The target is acyl carrier protein from Gammaproteobacteria.

Target sequence: MNYSEEIKAYICKELAPDVSPEILPNDCNLLKTGVIDSLSLVRLVAWLENEYDIPTGDLEIAPADFSSVISINEFINKHSAVMA

Starting nanobody, numbered sequentially along the chain: QVQLVESGGRLVQTGGSLRLSCAASGDVSSIYLEGWFRQAPGKEREFVAAIARSDGSTYYADSVAGRFTISRDNAKNTVALQMNSLKPEDTAIYYCAALTQNSRGLYSLYWGQGTQVTVSS

Computed backbone of the complex, before any changes:
């Protein structure tokens, strides 16, 4: 499944309101460019758990998993109970 | 592994005050960020407040800024949320959360079981 539109919408509305979804590339490194910071990472993980039923308490999450919209989408597809 | 136990939730009247506490145990040295989220019936879990382990910086949702204060007691490994000027809209289950980072740089997010806060008119 491709969740990129939902991921961008959340990031740009809730975490980085100065960034428009139209200009955010799917491969943009979110942590290195400063689009998200460590608090935003907590909020994003909490949102993913709630929206996609991912049991994040059982997982170790690499910084690379949140490095881009593409990486987050791959994380969702790998760990979501819906698409196993 | 980190365990989180919330306490202090109860029924209070509008305009009242309440203090929540979250006790952390286990591998507490790995905690990077601690905070509080809340979930009202029929709503998604929302961010309330956070405190960073490294420098003690605090962060608040706009809906609670100026009314709630997060603080940390390093000696007791507890985080508290002081809630003042409570409104019926603050009624929710309040969850403590901790973000940890291990020696490999991997993150984990832990949640407590939740404590119910009810604000009556």
């Amino acid at each position: 499944m491709n969740y990129s539109e939902e991921i961008k919408a959340y990031i740009c509305k809730e975490l980085a309101p100065d960034v428009s979804p139209e200009i955010l590339p799917n491969d943009c490194n979110l942590l290195k460019t400063g689009v998200i910071d460590s608090l935003s990472l907590v909020r994003l993980v909490a949102w993913l758990e709630n929206e996609y039923d991912i049991p994040t308490g059982d997982l170790e999450i690499a910084p690379a998993d949140f490095s881009s919209v593409i990486s987050i989408n791959e994380f969702i597809n790998k760990h979501s109970a819906v698409m196993a | 592994q980190v365990q989180l136990v919330e306490s202090g939730g109860r029924l209070v009247q509008t305009g009242g005050s309440l203090r929540l506490s979250c006790a952390a145990s286990g591998d507490v040295s790995s905690i990077y960020l601690e905070g509080w989220f809340r979930q009202a019936p029929g709503k998604e879990r929302e961010f309330v407040a956070a405190i960073a382990r490294s420098d003690g910086s605090t962060y608040y949702a706009d809906s609670v800024a100026g009314r709630f204060t997060i603080s940390r007691d390093n000696a007791k490994n507890t985080v508290a949320l002081q809630m003042n000027s409570l409104k019926p809209e603050d009624t929710a289950i309040y969850y403590c959360a901790a973000l940890t980072q291990n020696s490999r740089g991997l993150y984990s997010l832990y949640w407590g079981q939740g404590t119910q806060v009810t604000v009556s008119s």

Every structure and binding outcome described here is a computational prediction, not a measurement.

## Step 1: Ser57→Leu

The Ser57→Leu variant is predicted to bind about as tightly as the starting design, which remains the baseline. Neither side chain at this CDR2 position makes a lasting contact with the target, so the added hydrophobic surface probably has nothing to bury against.

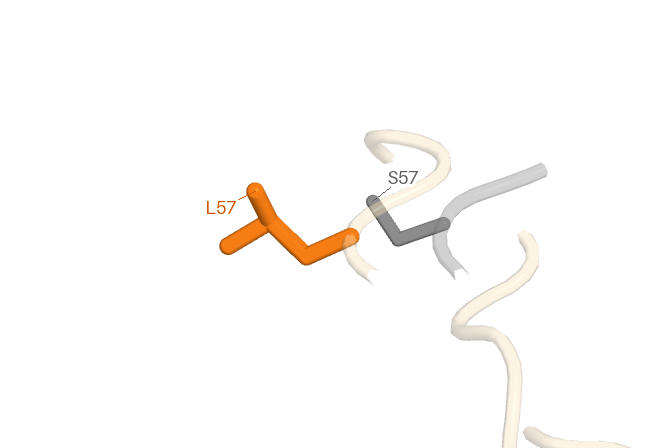
Ser57→Leu, with no target residue near enough to draw; close-ups show the old side chain in gray, the new one in orange and target residues in blue. Only one of the repeated predictions is pictured each time, with dashes for its possible hydrogen bonds; the text follows the consensus of the predictions, so the two can differ.

## Step 2: Leu33→Trp and Ser108→Lys

Checked in silico, Leu33→Trp with Ser108→Lys looks neutral and is not kept. In CDR1, Trp33 preserves the leucine's packing against target Leu39 and Val42, and also packs against and hydrogen-bonds to target Ser38. In CDR3, Lys108 loses the serine's hydrogen bond to the backbone of target Leu59 and only grazes that loop. A gain and a loss may cancel, or both may be minor.

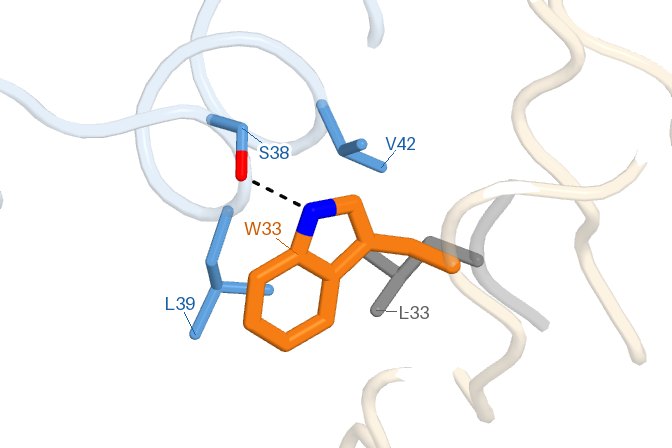
Leu33→Trp beside target Ser38, Leu39 and Val42.

## Step 3: Tyr107→Ser and Ser108→Leu

Introducing Tyr107→Ser and Ser108→Leu sharply lowers the predicted affinity, and the pair is dropped. In the baseline, Tyr107 packs against target Leu41 and Pro63 and forms a backbone-to-backbone hydrogen bond with target Ile61, while Ser108 bonds to the target's Leu59 backbone. The variant has no reliable docked structure. Removing a ring and a neighboring hydroxyl together may loosen CDR3's hold on the target loop.

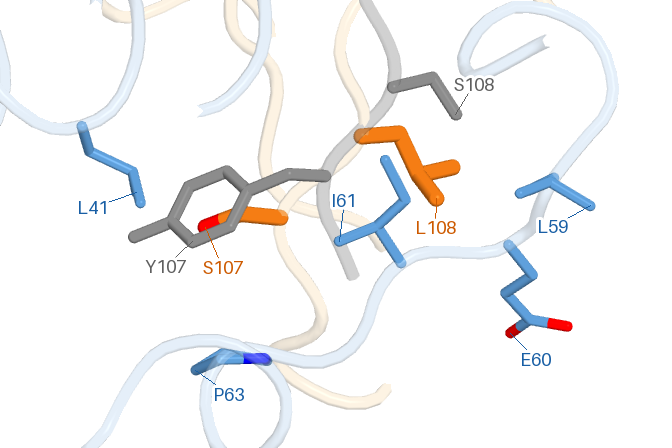
Tyr107→Ser and Ser108→Leu with target Leu41, Leu59, Glu60, Ile61 and Pro63.

## Step 4: Leu99→Ser and Tyr107→Phe

With Leu99→Ser and Tyr107→Phe in CDR3, the complex is predicted to form about as readily, so the baseline stands. Ser99 gives up most of the leucine's contact with target Val42. Phe107 retains the tyrosine's contacts and adds packing against target Val45 and Ile61. The tyrosine hydroxyl thus appears dispensable, and the extra nonpolar contact may offset the loss at position 99.

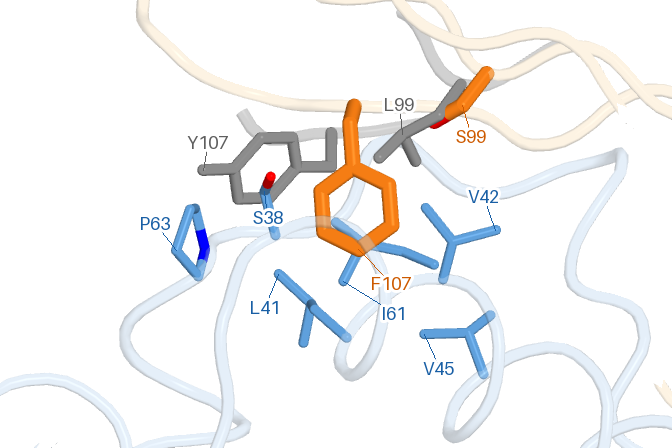
Tyr107→Phe and Leu99→Ser near target Leu41, Val42, Val45, Ile61 and Pro63.

## Step 5: Tyr32→Glu

Taken alone, Tyr32→Glu is expected to give tighter binding, and this variant becomes the baseline. The CDR1 tyrosine packs against target Ser38, whereas the glutamate hardly reaches it. Elsewhere, binder Leu109 gains contact with target Val42, but hydrogen bonds from binder Ser108 to target Leu59 and from binder Trp111 to target Glu49 disappear. These contacts do not explain the improvement.

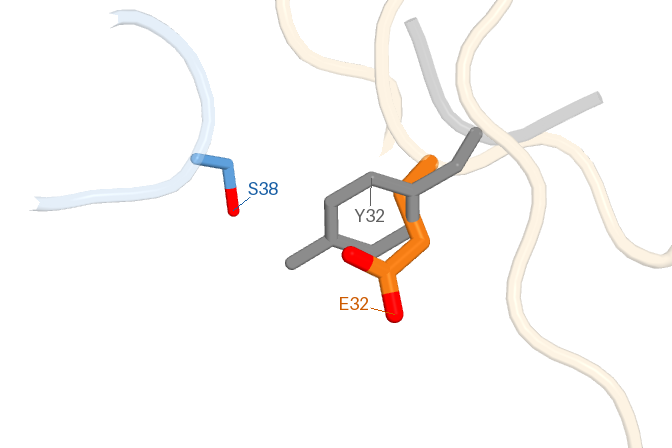
Tyr32→Glu beside target Ser38.

## Step 6: Ser29→Asp and Ser108→Thr

In silico, Ser29→Asp with Ser108→Thr leaves binding essentially unchanged, and neither is carried forward. Position 29 in CDR1 stays clear of the target with either side chain. Ser108 only brushes target Leu59 and Glu60 in this baseline, and the chemically similar threonine does likewise, also skimming target Gly57.

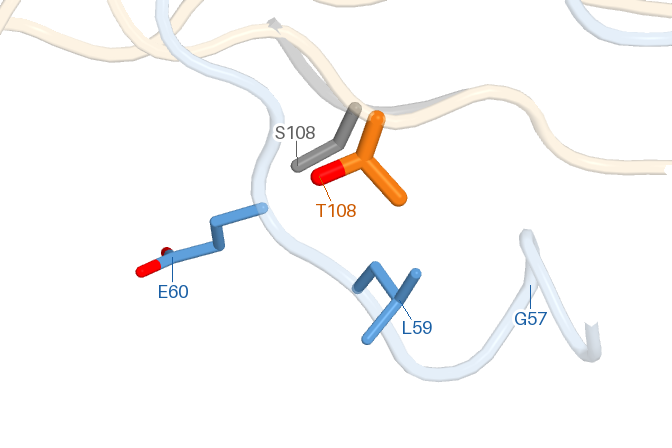
Ser108→Thr next to target Gly57, Leu59 and Glu60.

## Step 7: Tyr107→Ser

Introducing Tyr107→Ser by itself lowers the predicted affinity, and the tyrosine is retained. Serine keeps the backbone hydrogen bond with target Ile61 but loses the packing against target Leu41 and Pro63. A new salt bridge from binder Arg45 to target Glu49 and a restored bond from binder Ser108 to target Leu59 do not compensate. The likely cost is that so small a side chain leaves a nonpolar patch uncovered.

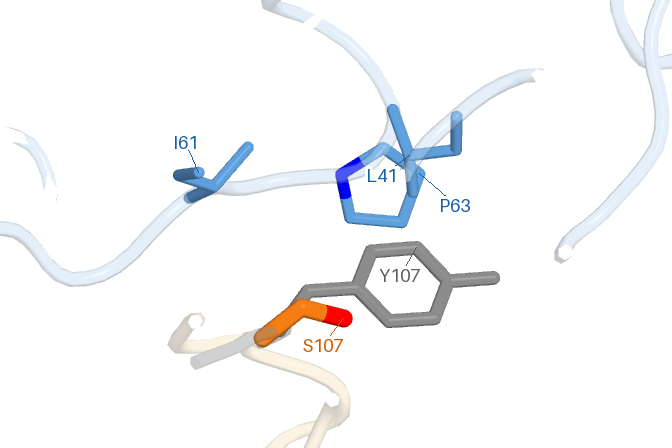
Tyr107→Ser with target Leu41, Ile61 and Pro63.

## Step 8: Ala52→Asp and Tyr59→Arg

Upon Ala52→Asp and Tyr59→Arg in CDR2, the modelled complex forms more readily, and both substitutions enter the baseline. Ala52 has no stable contact, while Asp52 lightly touches target Ser38 and Leu39. Arg59 packs against target Leu39 as the tyrosine does and adds a salt bridge to target Asp37. Arginine plausibly suits this spot because its aliphatic stem can lie against the leucine while its charged tip reaches the acid. The gain, however, belongs to the pair.

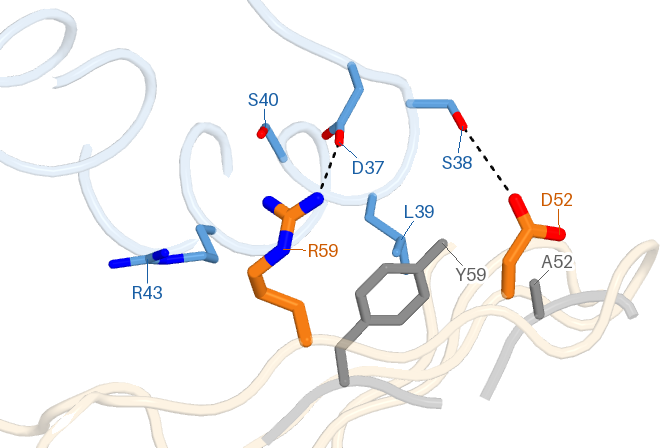
Tyr59→Arg and Ala52→Asp facing target Asp37, Ser38, Leu39, Ser40 and Arg43.

## Step 9: Arg59→Ala and Leu109→Ser

The variant with Arg59→Ala and Leu109→Ser is predicted to bind about as tightly as the baseline and is not adopted. Ala59 loses the salt bridge to target Asp37 and most contact with target Leu39. In CDR3, Ser109 exchanges the leucine's packing against target Val45 and Ala46 for hydrogen bonds to target Thr56 and the backbone of Thr56 and Gly57. These bonds may make up for the losses, or the salt bridge may matter less than it appears to.

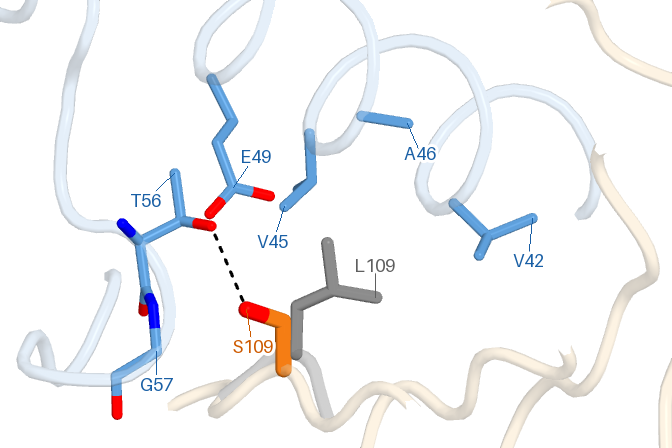
Leu109→Ser among target Val45, Ala46, Thr56 and Gly57.

## Step 10: Ala50→Val and Tyr107→Gln

Checked computationally, Ala50→Val with Tyr107→Gln looks like an even trade, leaving the baseline in place. In CDR2, Val50 extends the alanine's packing from target Leu39 to Val42 as well. Gln107 keeps the backbone bond with target Ile61 but no longer packs against target Leu41 and Pro63. The ring is therefore not indispensable in this combination, perhaps because the valine supplies nonpolar contact elsewhere.

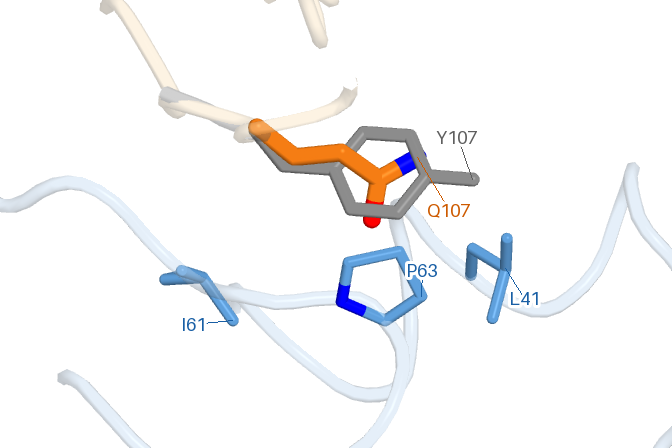
Tyr107→Gln with target Leu41, Ile61 and Pro63.

## Step 11: Ala50→His and Leu99→Phe

Introducing Ala50→His and Leu99→Phe reduces the computed affinity, and both are discarded. Where alanine touches only target Leu39, His50 also packs against target Val42 and Arg43 and hydrogen-bonds to the Leu39 backbone. Phe99 adds target Val45 to the leucine's contacts with target Leu41 and Val42. The added contacts do not account for the decline, though two rings against the same helix may crowd it.

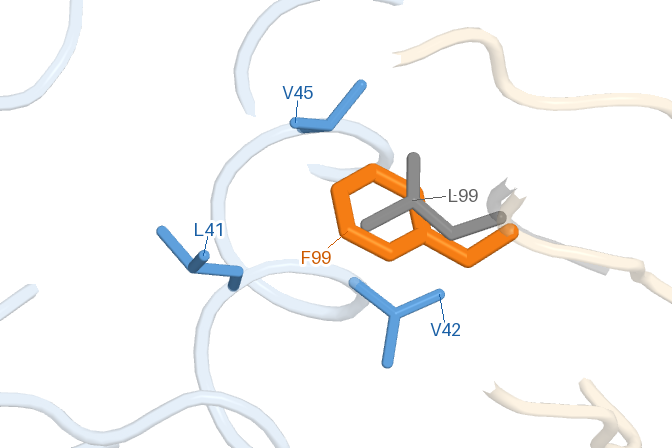
Leu99→Phe against target Leu41, Val42 and Val45.

## Step 12: Ala50→Phe and Leu109→Tyr

With Ala50→Phe and Leu109→Tyr, the complex is predicted to form far less readily, and the baseline is unchanged. Ala50 normally rests against target Leu39, and Leu109 against target Val45 and Ala46, but the variant cannot be placed on the target with confidence. Both substitutions add aromatic bulk where smaller residues already meet the helix, so overpacking at either site is a plausible cause.

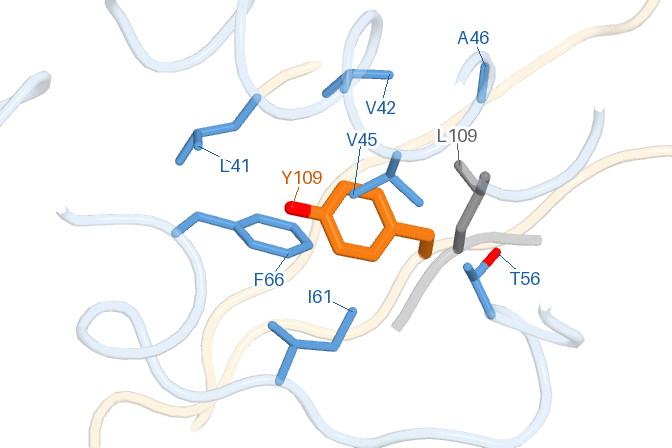
Leu109→Tyr near target Val42, Val45, Ala46, Thr56 and Ile61.

## Step 13: Asn102→Tyr

On its own, Asn102→Tyr is expected to weaken binding, so the asparagine stays. Asn102 in CDR3 hydrogen-bonds to target Glu60, whereas the tyrosine finds no steady partner. Binder Arg104 also loses its salt bridge to target Glu60, and binder Leu106 and Tyr107 lose packing against target Ile61 and Pro63, respectively. Despite some new contacts elsewhere, this suggests that the compact amide helps seat CDR3 on the target loop.

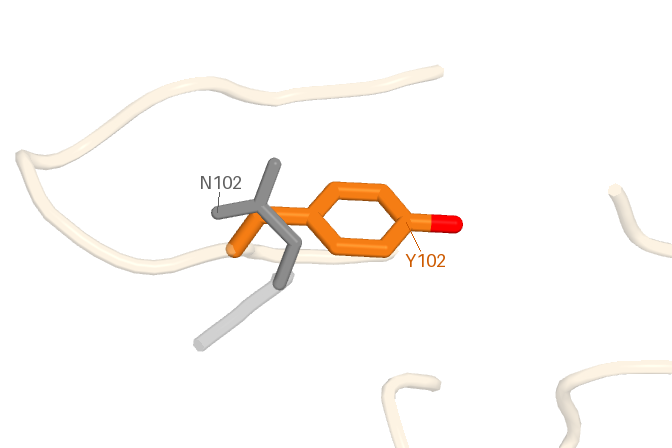
Asn102→Tyr, with the old binder laid onto the new pose and no target residue close enough to draw.

## Step 14: Ser108→Gly and Leu109→Pro

In silico, Ser108→Gly with Leu109→Pro looks like a major downgrade and is rejected. The baseline serine bonds to the backbone of target Leu59 and the leucine packs against target Val45 and Ala46, while the variant yields no dependable binding geometry. Glycine adds flexibility, and proline restricts the backbone and removes an amide hydrogen, so together they may distort CDR3.

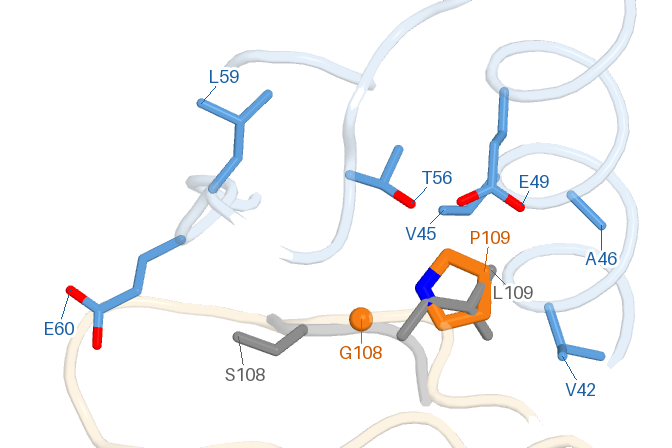
Leu109→Pro and Ser108→Gly laid onto the earlier design's pose, near target Val45, Ala46, Leu59 and Glu60.

## Step 15: Asn102→Arg and Ser108→Phe

Introducing Asn102→Arg and Ser108→Phe greatly lowers the predicted affinity, and neither is kept. The pair replaces the side chains that hydrogen-bond to target Glu60 and the target's Leu59 backbone, and the binder's placement becomes uncertain. Arginine could in principle pair with the glutamate, but one or both larger residues may fit poorly against this loop.

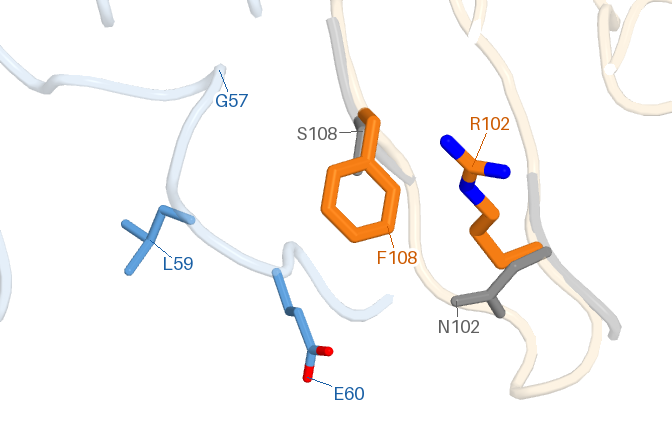
Ser108→Phe and Asn102→Arg with target Gly57, Leu59 and Glu60.

## Step 16: Leu99→Thr and Tyr107→Glu

Upon Leu99→Thr and Tyr107→Glu, the modelled complex forms much less readily, and the baseline stands. Both original residues pack against target Leu41, with Leu99 also covering target Val42 and Tyr107 target Pro63. No trustworthy pose emerges for the variant. A likely explanation is that the pair strips away hydrophobic contact while bringing a negative charge to a nonpolar patch on an acidic protein.

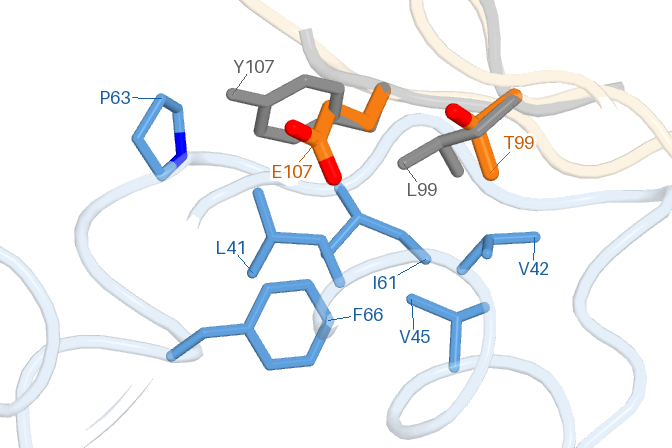
Tyr107→Glu and Leu99→Thr laid onto the earlier design's pose, near target Leu41, Val42, Ile61 and Pro63.

## Step 17: Glu32→Tyr and Leu33→Val

The variant with Glu32→Tyr and Leu33→Val is predicted to bind more tightly and becomes the baseline. Glu32 has no persistent contact, whereas the restored tyrosine packs against target Ser38. Val33 keeps the leucine's contacts with target Ser38 and Val42 but gives up target Leu39. The shorter residue may let CDR1 settle better, although the two effects are not separated. Since the opposite exchange at position 32 is favorable in step 5, the preference there may depend on its neighbors.

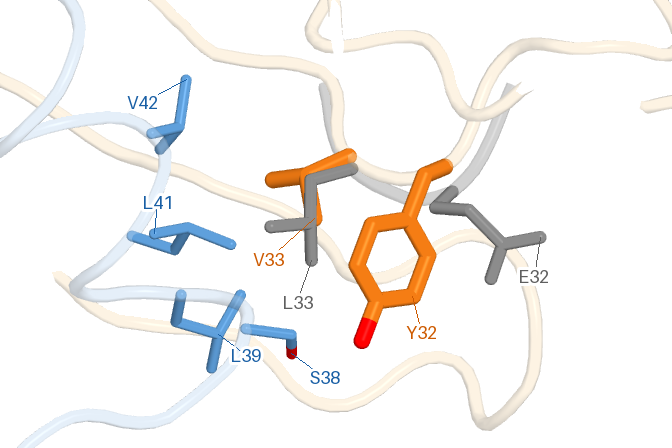
Leu33→Val and Glu32→Tyr beside target Ser38, Leu39, Leu41 and Val42.

## Final design

The best design overall comes from step 17 and differs from the start by Leu33→Val, Ala52→Asp and Tyr59→Arg. It is predicted to bind far better than the starting nanobody, with moderate confidence in the modelled interface.

Final sequence: QVQLVESGGRLVQTGGSLRLSCAASGDVSSIYVEGWFRQAPGKEREFVAAIDRSDGSTRYADSVAGRFTISRDNAKNTVALQMNSLKPEDTAIYYCAALTQNSRGLYSLYWGQGTQVTVSS

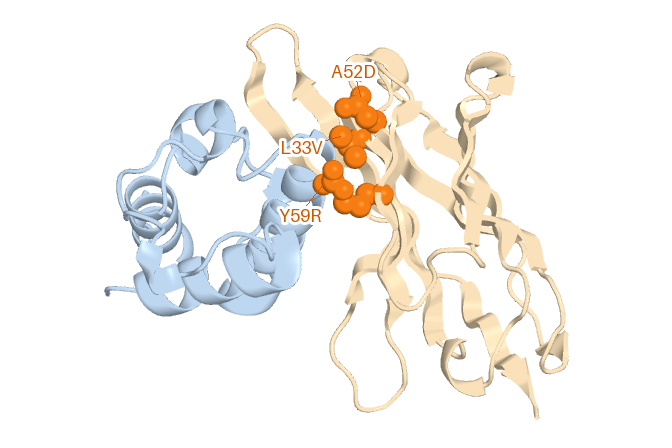
The final complex, with the target in pale blue, the binder in pale orange and side chains that differ from the start as orange spheres.

## What the target favors

The predictions favor nonpolar cover for the target helix from Ser38 to Ala46. Binder Val33, Leu99 and Leu109 provide it, along with framework Phe37 and Trp111 against target Ala46. Positions 99 and 109 each tolerate serine in one pairing. At the start of the helix, the favored CDR2 combination is Asp52, which in the final model hydrogen-bonds to target Ser38, and Arg59, which pairs with target Asp37.

Along the target loop from Leu59 to Ala62, the predictions favor a compact hydrogen-bond donor at binder position 102 and a positive charge at 104, both engaging target Glu60, with Leu106 packed alongside. Position 107 bonds to the backbone of target Ile61 and is best supported as tyrosine or phenylalanine over target Leu41 and Pro63, although glutamine is tolerated together with Val50. Position 108 accepts serine, threonine or lysine in the combinations tried.

The clearest substitutions to avoid are Asn102→Tyr and Tyr107→Ser, each unfavorable alone. Evidence from pairs also argues against rings at position 50, glutamate at 107, large hydrophobic residues at 108, and glycine with proline at 108 and 109. On this target, extra contacts alone do not reliably improve predicted binding.